User: The target is ADP-ribose pyrophosphatase from Cytophagales: MEKQVEVTVSAIIFNSKHEVLLCQSSKWNNQWVIPGGHVEYSEKLEDALKREVLEETGLNVRDISIASLQESIDSDSFHQPRHMLFIDYFCNTDEVDVQLNDEADRFEWVD

The starting binder is a nanobody, numbered sequentially along its chain: QVQLVESGGGSVQAGGSLRLSCAASGNVSSVNAYGWFRQAPGKEREGVAALFLLSGITYYADSVKGRFTVSLDNAKNTVYLQMNSLKPEDTALYYCAALELIYLSPSFPRTVKYYWGQGTQVTVSA

Backbone model:
């Protein structure tokens, strides 16, 4: 009842130059990461991806296709066993203006 | 670590065809997508074609749609770009690229890394 399989989505977002958006977050030890988050109850995977990207970067994305699916059963880092599915997507944006929320401090388009 | 070596470039008359090859070596099982880019003198590098491995989806720039085809030979770990109906505007240095999704510790955040070849020249004369 308390234990669940957690599902996350994350986005490899290409711009028109085929550069990828990376965001720097103090939450992740100032590492440069792709945006993403948890899928919520009753939410389709693609809708979760669009929501998380829009919330975190202000971007609307299209042409969503699966890049990777990974499973992790990890009890090390936070003293709790977690069973996670990570679903990573390729997607495109036609927009150039990135507006970060509080999840990240900086962004860069990386070729 | 992934190493990419392009070959197959050369000179051809407009309307002709060329096939570029990109031999991938090293940790190739970690690659999530391959792509072809090109750079003409005095211009920025632009994307030409991509192959997304898990989905099998291909992408093409509008300027090359219907003329170029990207493919992968898994047995040889070699990506091809078949270029037909070549135009002088296709003249450029062509690069192969690979994209790897990297899982960061401690387990949750992700990043990506590009790997690039050295390029192969394509010249299309009128």
């Amino acid at each position: 009842m308390e234990k669940q399989v957690e599902v996350t989505v994350s986005a490899i977002i290409f711009n028109s130059k085929h550069e990828v958006l990376l965001c720097q977050s103090s939450k992740w030890n100032n590492q440069w990461v792709i945006p993403g988050g948890h899928v919520e109850y009753s939410e389709k995977l693609e809708d979760a991806l669009k929501r998380e990207v829009l919330e975190e970067t202000g971007l609307n994305v299209r042409d969503i296709s699966i890049a990777s699916l990974q499973e992790s059963i990890d009890s090390d880092s936070f003293h709790q066993p977690r069973h996670m599915l990570f679903i990573d997507y390729f997607c495109n944006t036609d927009e150039v203006d990135v507006q970060l929320n509080d999840e990240a401090d900086r962004f860069e388009w990386v070729d | 670590q992934v190493q990419l070596v392009e070959s197959g470039g050369g000179s051809v008359q407009a309307g002709g065809s060329l096939r570029l090859s990109c031999a991938a070596s090293g940790n190739v099982s970690s690659v999530n997508a391959y792509g072809w880019f090109r750079q003409a003198p005095g211009k920025e590098r632009e994307g030409v074609a991509a192959l997304f491995l898990l989905s099998g989806i291909t992408y093409y720039a509008d300027s090359v749609k219907g003329r170029f085809t990207v493919s992968l030979d898994n047995a040889k770990n070699t990506v091809y770009l078949q270029m037909n109906s070549l135009k002088p505007e296709d003249t450029a240095l062509y690069y192969c690229a690979a994209l790897e999704l990297i899982y960061l510790s401690p387990s949750f955040p992700r990043t990506v890394k590009y790997y690039w070849g050295q390029g192969t020249q394509v010249t299309v004369s009128a």

Expert: All structures and binding outcomes here are computed, not measured.

User: Is the nanobody with F108A and V112A, both in CDR3, a better binder than the starting sequence?

Expert: No, it is predicted to be far poorer. Phe108 packs against the target's Thr8, Trp28, Met84 and Phe86, and Val112 against its Ile12 and Val20. With both shortened, no reliable pose emerges. Lost hydrophobic packing is the likely cause, though neither substitution can be blamed individually.

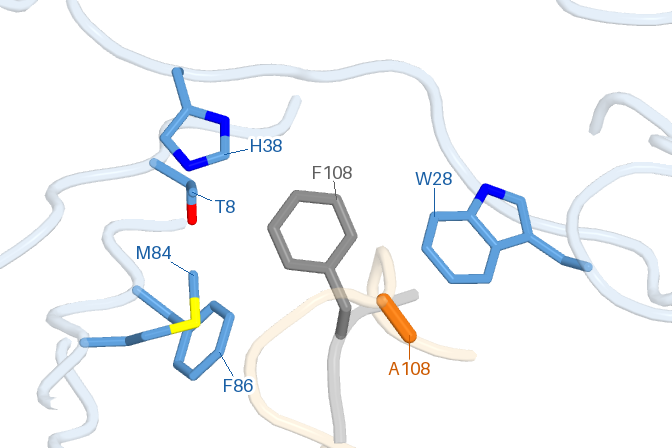
F108A overlaid on the parent pose near Trp28 and Phe86, with the old side chain gray, the new one orange and target residues blue. The close-ups each come from a single predicted structure, whose polar contacts are dashed; some don't hold up in repeat predictions, and the text doesn't count them.

User: What happens to affinity when S55I is introduced into CDR2?

Expert: Predicted affinity falls sharply. Ser55 only grazes the target's Ser65 and Ile66. Isoleucine packs against Ile66, but hydrogen bonds to the target's Ala67 backbone and His18 disappear, as does Phe52's contact with target Phe14. The branched side chain may displace its neighbors.

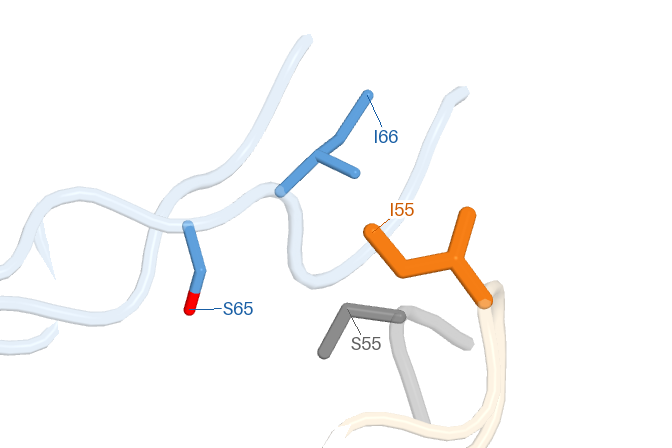
S55I beside the target's Ser65 and Ile66.

User: Tell me what L101H and P109K in CDR3 do to affinity.

Expert: They lower it greatly in the prediction. Leu101 lies against the target's Ile12 and Asp88, whereas histidine touches Ser68 instead. Lys109 keeps proline's contacts with target Trp28 and Val33, but the binder's Leu99 loses target Phe14. Polar side chains may suit these largely nonpolar spots poorly.

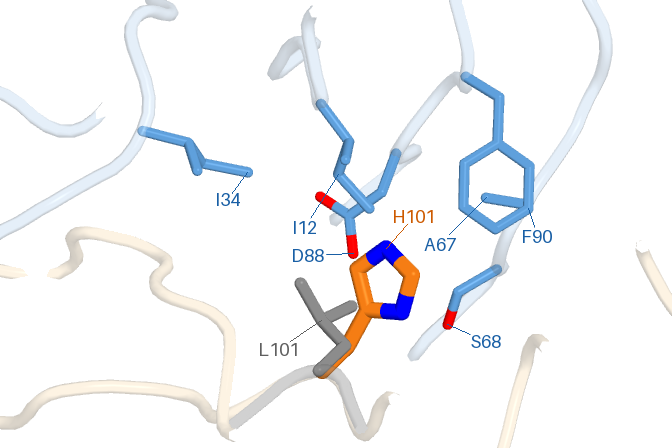
L101H among the target's Ile12, Ser68 and Asp88.

User: Choose one label for P109V with R110M: beneficial, detrimental or neutral.

Expert: Detrimental, as modelled. Valine preserves the contacts with target Trp28 and Val33. Methionine keeps Arg110's backbone hydrogen bond to target Ile34 and its packing, but cannot form the salt bridge with target Asp88. That is a plausible cost, although this pair does not isolate it.

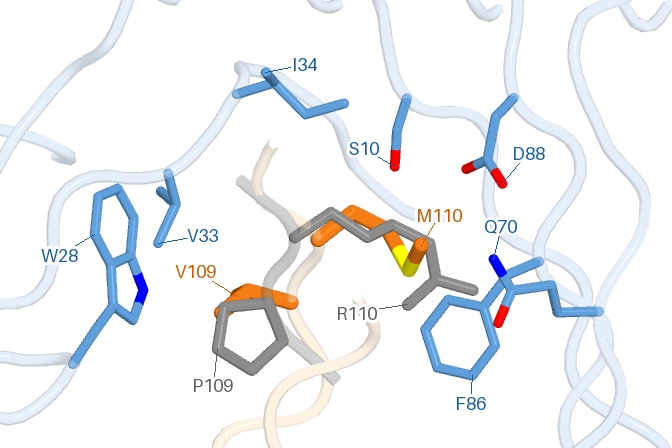
R110M and P109V near the target's Trp28, Val33, Ile34 and Asp88.

User: Is S107G in CDR3 expected to increase affinity?

Expert: Yes, an increase is expected, and it enters the parent sequence. Serine merely brushes the target's Phe86, and glycine its Trp28. Elsewhere, the binder's Tyr103 gains a hydrogen bond to target Asp88 and Arg110 one to target Thr8, while Tyr59 loses its bond to target His18. Glycine's flexibility may let the loop settle better.

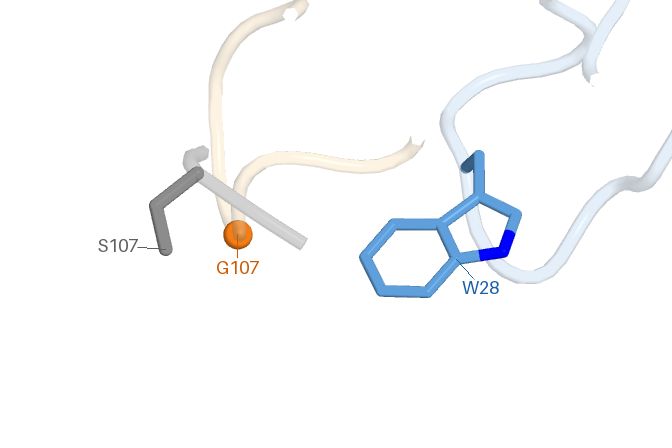
S107G near the target's Trp28, with the old binder overlaid on the new pose.

User: True or false: adding F52N in CDR2 and Y114R in CDR3 would outperform the parent sequence.

Expert: True, the pair is predicted to outperform it, and both are carried forward. Asn52 gives up phenylalanine's contact with target Phe14, keeps Phe90, and hydrogen-bonds to the target's Ser65 and Ile66 backbone. Arg114 retains tyrosine's bond to the target's His18 backbone but loses its packing on Val20 and Asp111. Either substitution could account for the gain.

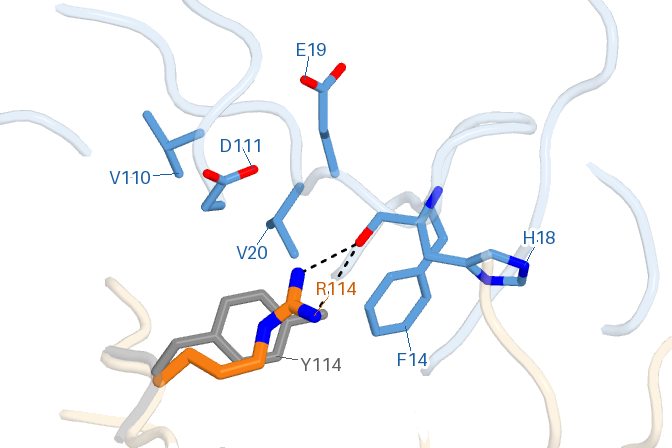
Y114R near the target's His18, Val20 and Asp111.

User: Does R110M alone make a better binder than the parent sequence?

Expert: No, a poorer one is predicted. Methionine holds the backbone bond to target Ile34 but loses the Asp88 salt bridge, the Thr8 hydrogen bond and the Phe86 contact. The binder's Tyr103 also lets go of Asp88. Arginine's charged tip appears to support a polar network that methionine cannot.

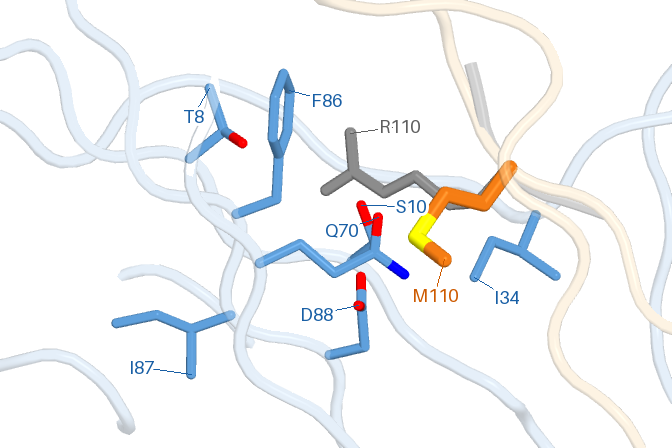
R110M among the target's Thr8, Ile34, Phe86 and Asp88.

User: How does affinity respond to A33E in CDR1?

Expert: Computed affinity rises, so Glu33 joins the parent sequence. Alanine touches only the target's Phe90, while glutamate also reaches His18, packing against it and forming a hydrogen bond. The binder's Ala50 now meets His18 too, and framework Gly47 makes a backbone bond with target Lys17. These gains seem to outweigh binder Glu44 approaching the like-charged target Glu19.

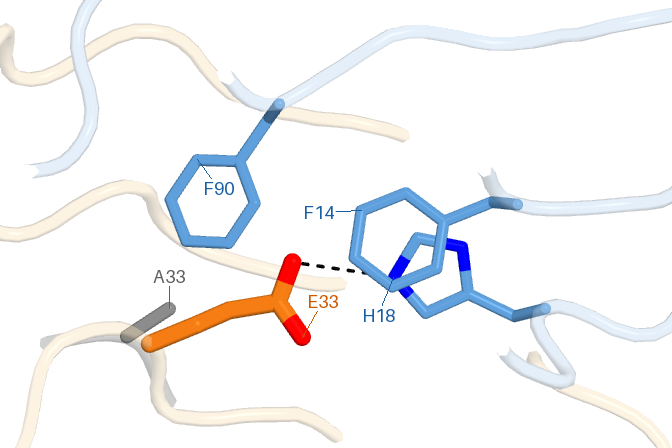
A33E beside the target's Phe14, His18 and Phe90.

User: Tell me the effect of E33A with R114Y.

Expert: They lower predicted affinity steeply. Ala33 loses the target's His18, and the binder's Gly47 and Ala50 contacts go too. Tyr114 regains packing on target Val20, evidently without compensating. The result fits the benefit of Glu33 in the previous round, leaving position 114's share uncertain.

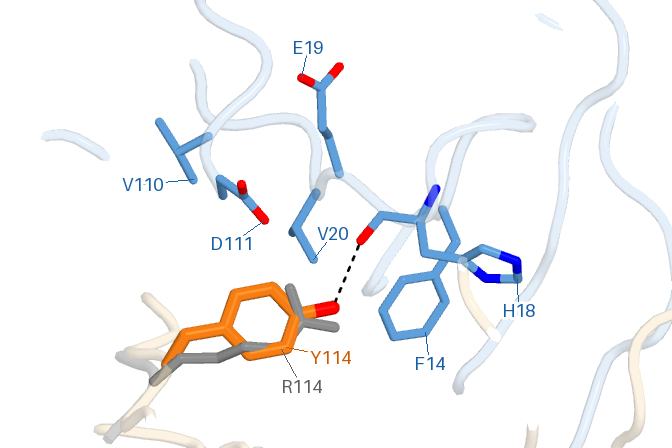
R114Y near the target's His18, Val20 and Asp111.

User: Is E33Y with R114F beneficial, detrimental or neutral?

Expert: Strongly detrimental in the prediction. Tyr33 still hydrogen-bonds to target His18 and adds packing on Phe14. Phe114 gains target Val20 but loses the bond to the His18 backbone, and bonds to the target's Ala67 and Lys17 backbones vanish as well. Extra aromatic packing apparently cannot replace these polar links.

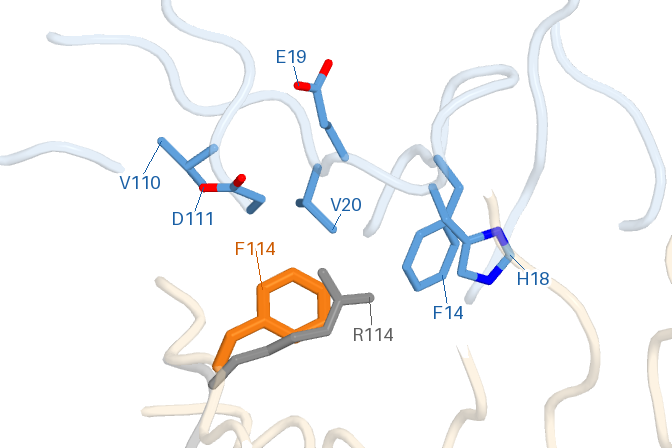
R114F near the target's His18, Val20 and Asp111.

User: Should L54A in CDR2 be expected to raise affinity?

Expert: No, little change is expected, and the parent sequence keeps leucine. Alanine touches the same target residues, Ile66 and Ala67, suggesting that leucine's extra carbons contribute little.

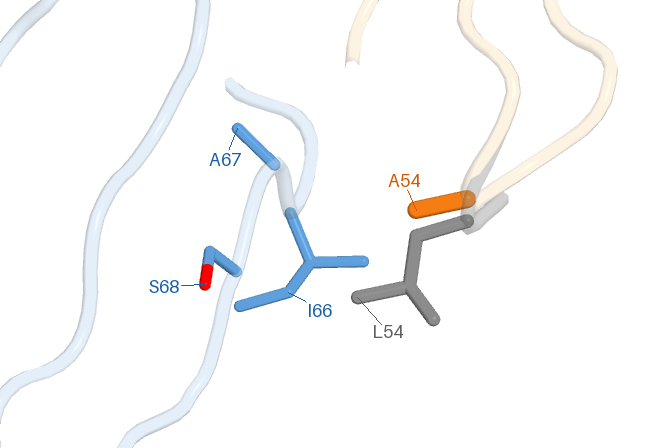
L54A beside the target's Ile66, Ala67 and Ser68.

User: True or false: the variant with E33F and P109G would outperform the parent sequence.

Expert: False, it is predicted to underperform by a wide margin. Phe33 keeps target Phe90 but loses His18. Gly109 makes no lasting contact where proline rests on the target's Trp28 and Val33. Two separate patches suffer, and either could drive the drop.

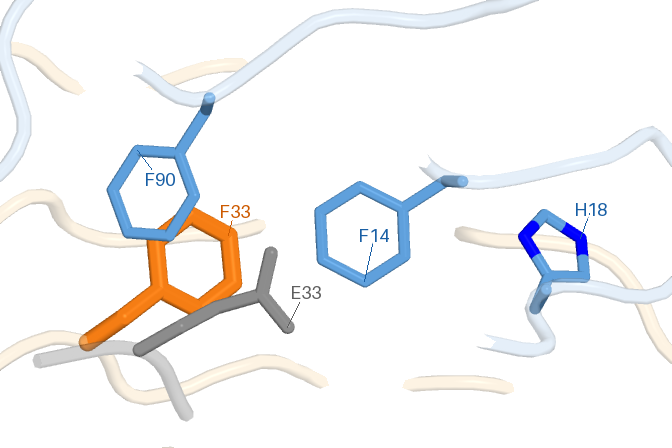
E33F near the target's Phe14, His18 and Phe90.

User: Is the version with E33Q and F108I a better binder?

Expert: No, it is modelled as much poorer. Gln33 loses target His18 and only skims Ser65 and Phe90, while Ile108 loses phenylalanine's hold on target Phe86. The pose shifts, breaking framework salt bridges from Glu44 to target Lys17 and from Arg45 to target Asp111. Charge at 33 or ring shape at 108 may matter, but this round cannot separate them.

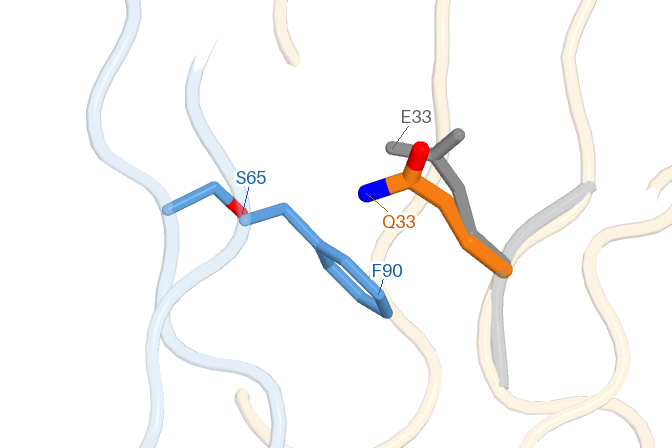
E33Q near the target's Ser65 and Phe90, with the old binder overlaid on the new pose.

User: What happens to affinity with R114N?

Expert: Predicted affinity falls sharply, and no dependable pose is found. Arg114 bonds to the target's His18 backbone and lies against Asp111. Asparagine may be too short to span this site, which both arginine and tyrosine can do.

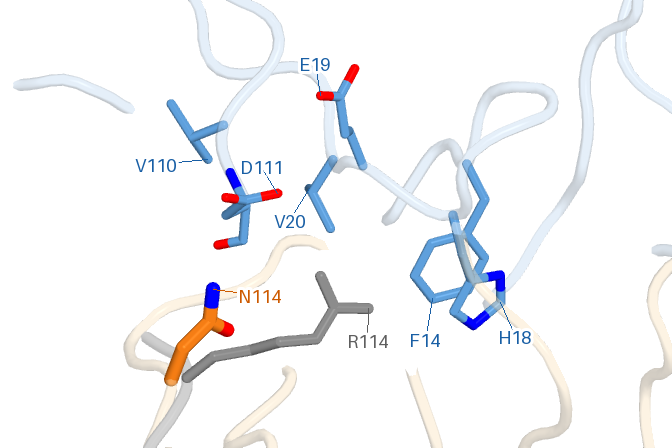
R114N overlaid on the parent pose near the target's His18 and Asp111.

User: Tell me what N52L does to affinity.

Expert: It leaves predicted affinity about unchanged, so Asn52 stays. Leucine keeps the contact with target Phe90 but forms neither hydrogen bond to Ser65 or Ile66. Those bonds seem dispensable, perhaps because water can satisfy the same groups.

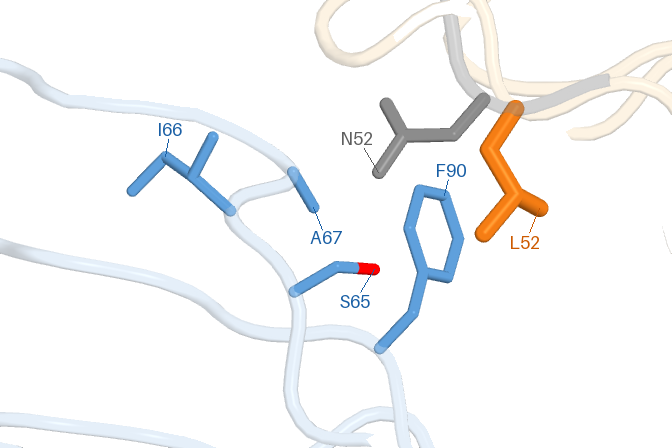
N52L among the target's Ser65, Ile66 and Phe90.

User: Which label fits N52Q: beneficial, detrimental or neutral?

Expert: Neutral, by prediction, and the parent sequence stands. Glutamine retains the target's Ser65 hydrogen bond and Phe90 contact but drops the Ile66 backbone bond. With leucine also tolerated, this position appears undemanding.

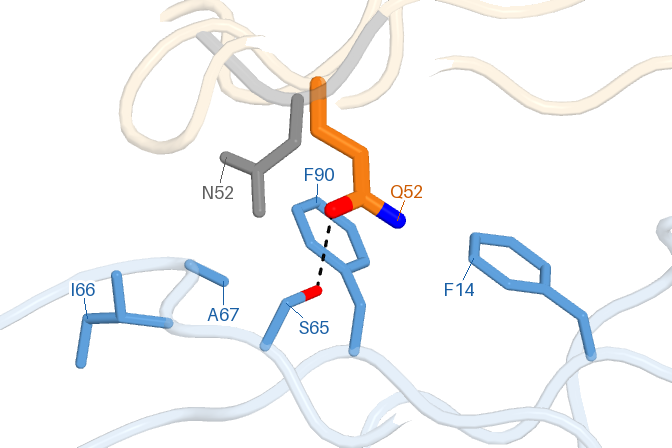
N52Q among the target's Ser65, Ile66 and Phe90.

User: Is L99Q in CDR3 expected to increase affinity?

Expert: No, a large decrease is expected, with no trustworthy pose. Leu99 nestles among the target's Ile12, Phe14 and Phe90. Burying an amide there probably costs its hydration without offering hydrogen-bond partners in return.

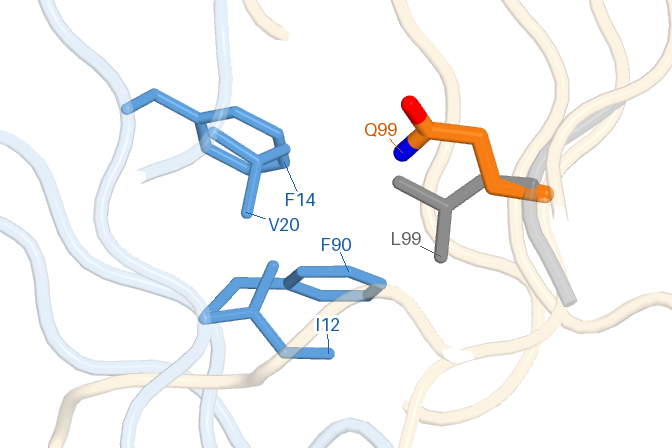
L99Q overlaid on the parent pose near the target's Ile12, Phe14 and Phe90.

User: True or false: P109L would outperform the parent sequence.

Expert: False, it is predicted to underperform badly. Leucine leaves proline's place on the target's Trp28 and Val33 for Ile12 and Ile34. The pose shifts, and the binder's Asn32 loses its bond to the target's Ala67 backbone. Proline's compact ring may help hold the loop in register.

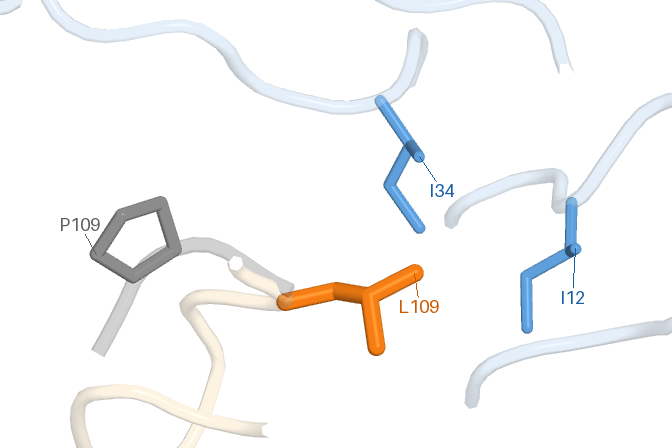
P109L near the target's Ile12 and Ile34, with the old binder overlaid on the new pose.

User: Which design comes out best overall?

Expert: The one carrying A33E, F52N, S107G and Y114R, predicted to bind far better than the start, with a confidently modelled interface: QVQLVESGGGSVQAGGSLRLSCAASGNVSSVNEYGWFRQAPGKEREGVAALNLLSGITYYADSVKGRFTVSLDNAKNTVYLQMNSLKPEDTALYYCAALELIYLSPGFPRTVKRYWGQGTQVTVSA

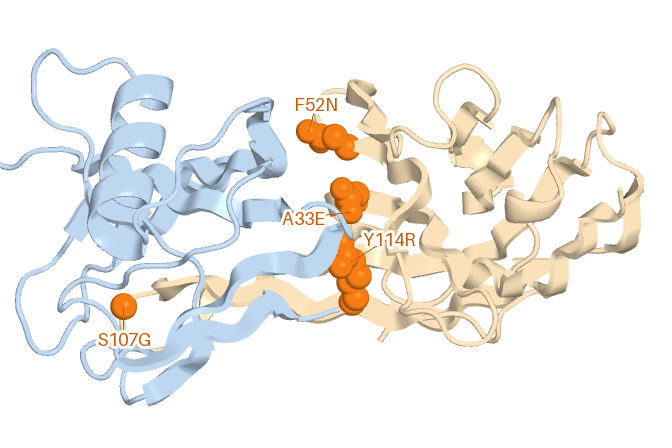
The final complex, with the target pale blue, the binder pale orange and side chains that differ from the start as orange spheres.

User: What does this target want from a binder?

Expert: The predictions favor a CDR3 that covers the hydrophobic face of the target's strands. That means a nonpolar Leu99 against target Ile12, Phe14 and Phe90, and a compact Pro109 against Trp28 and Val33. The binder's Leu101, Phe108 and Val112 look worth keeping, though each is changed only alongside another substitution. Glycine is preferred to serine at 107.

They also favor well-placed polar anchors: Arg110 paired with target Asp88, Glu33 bonded to target His18, and a long hydrogen-bond donor such as Arg114 reaching the His18 backbone. In CDR2, position 52 accepts asparagine, glutamine or leucine, and 54 accepts leucine or alanine.

The changes to avoid are a polar side chain at 99, leucine at 109, loss of the charge at 110, a short residue at 114 and branched bulk at 55. Added packing brings no predicted gain when the surrounding hydrogen bonds give way.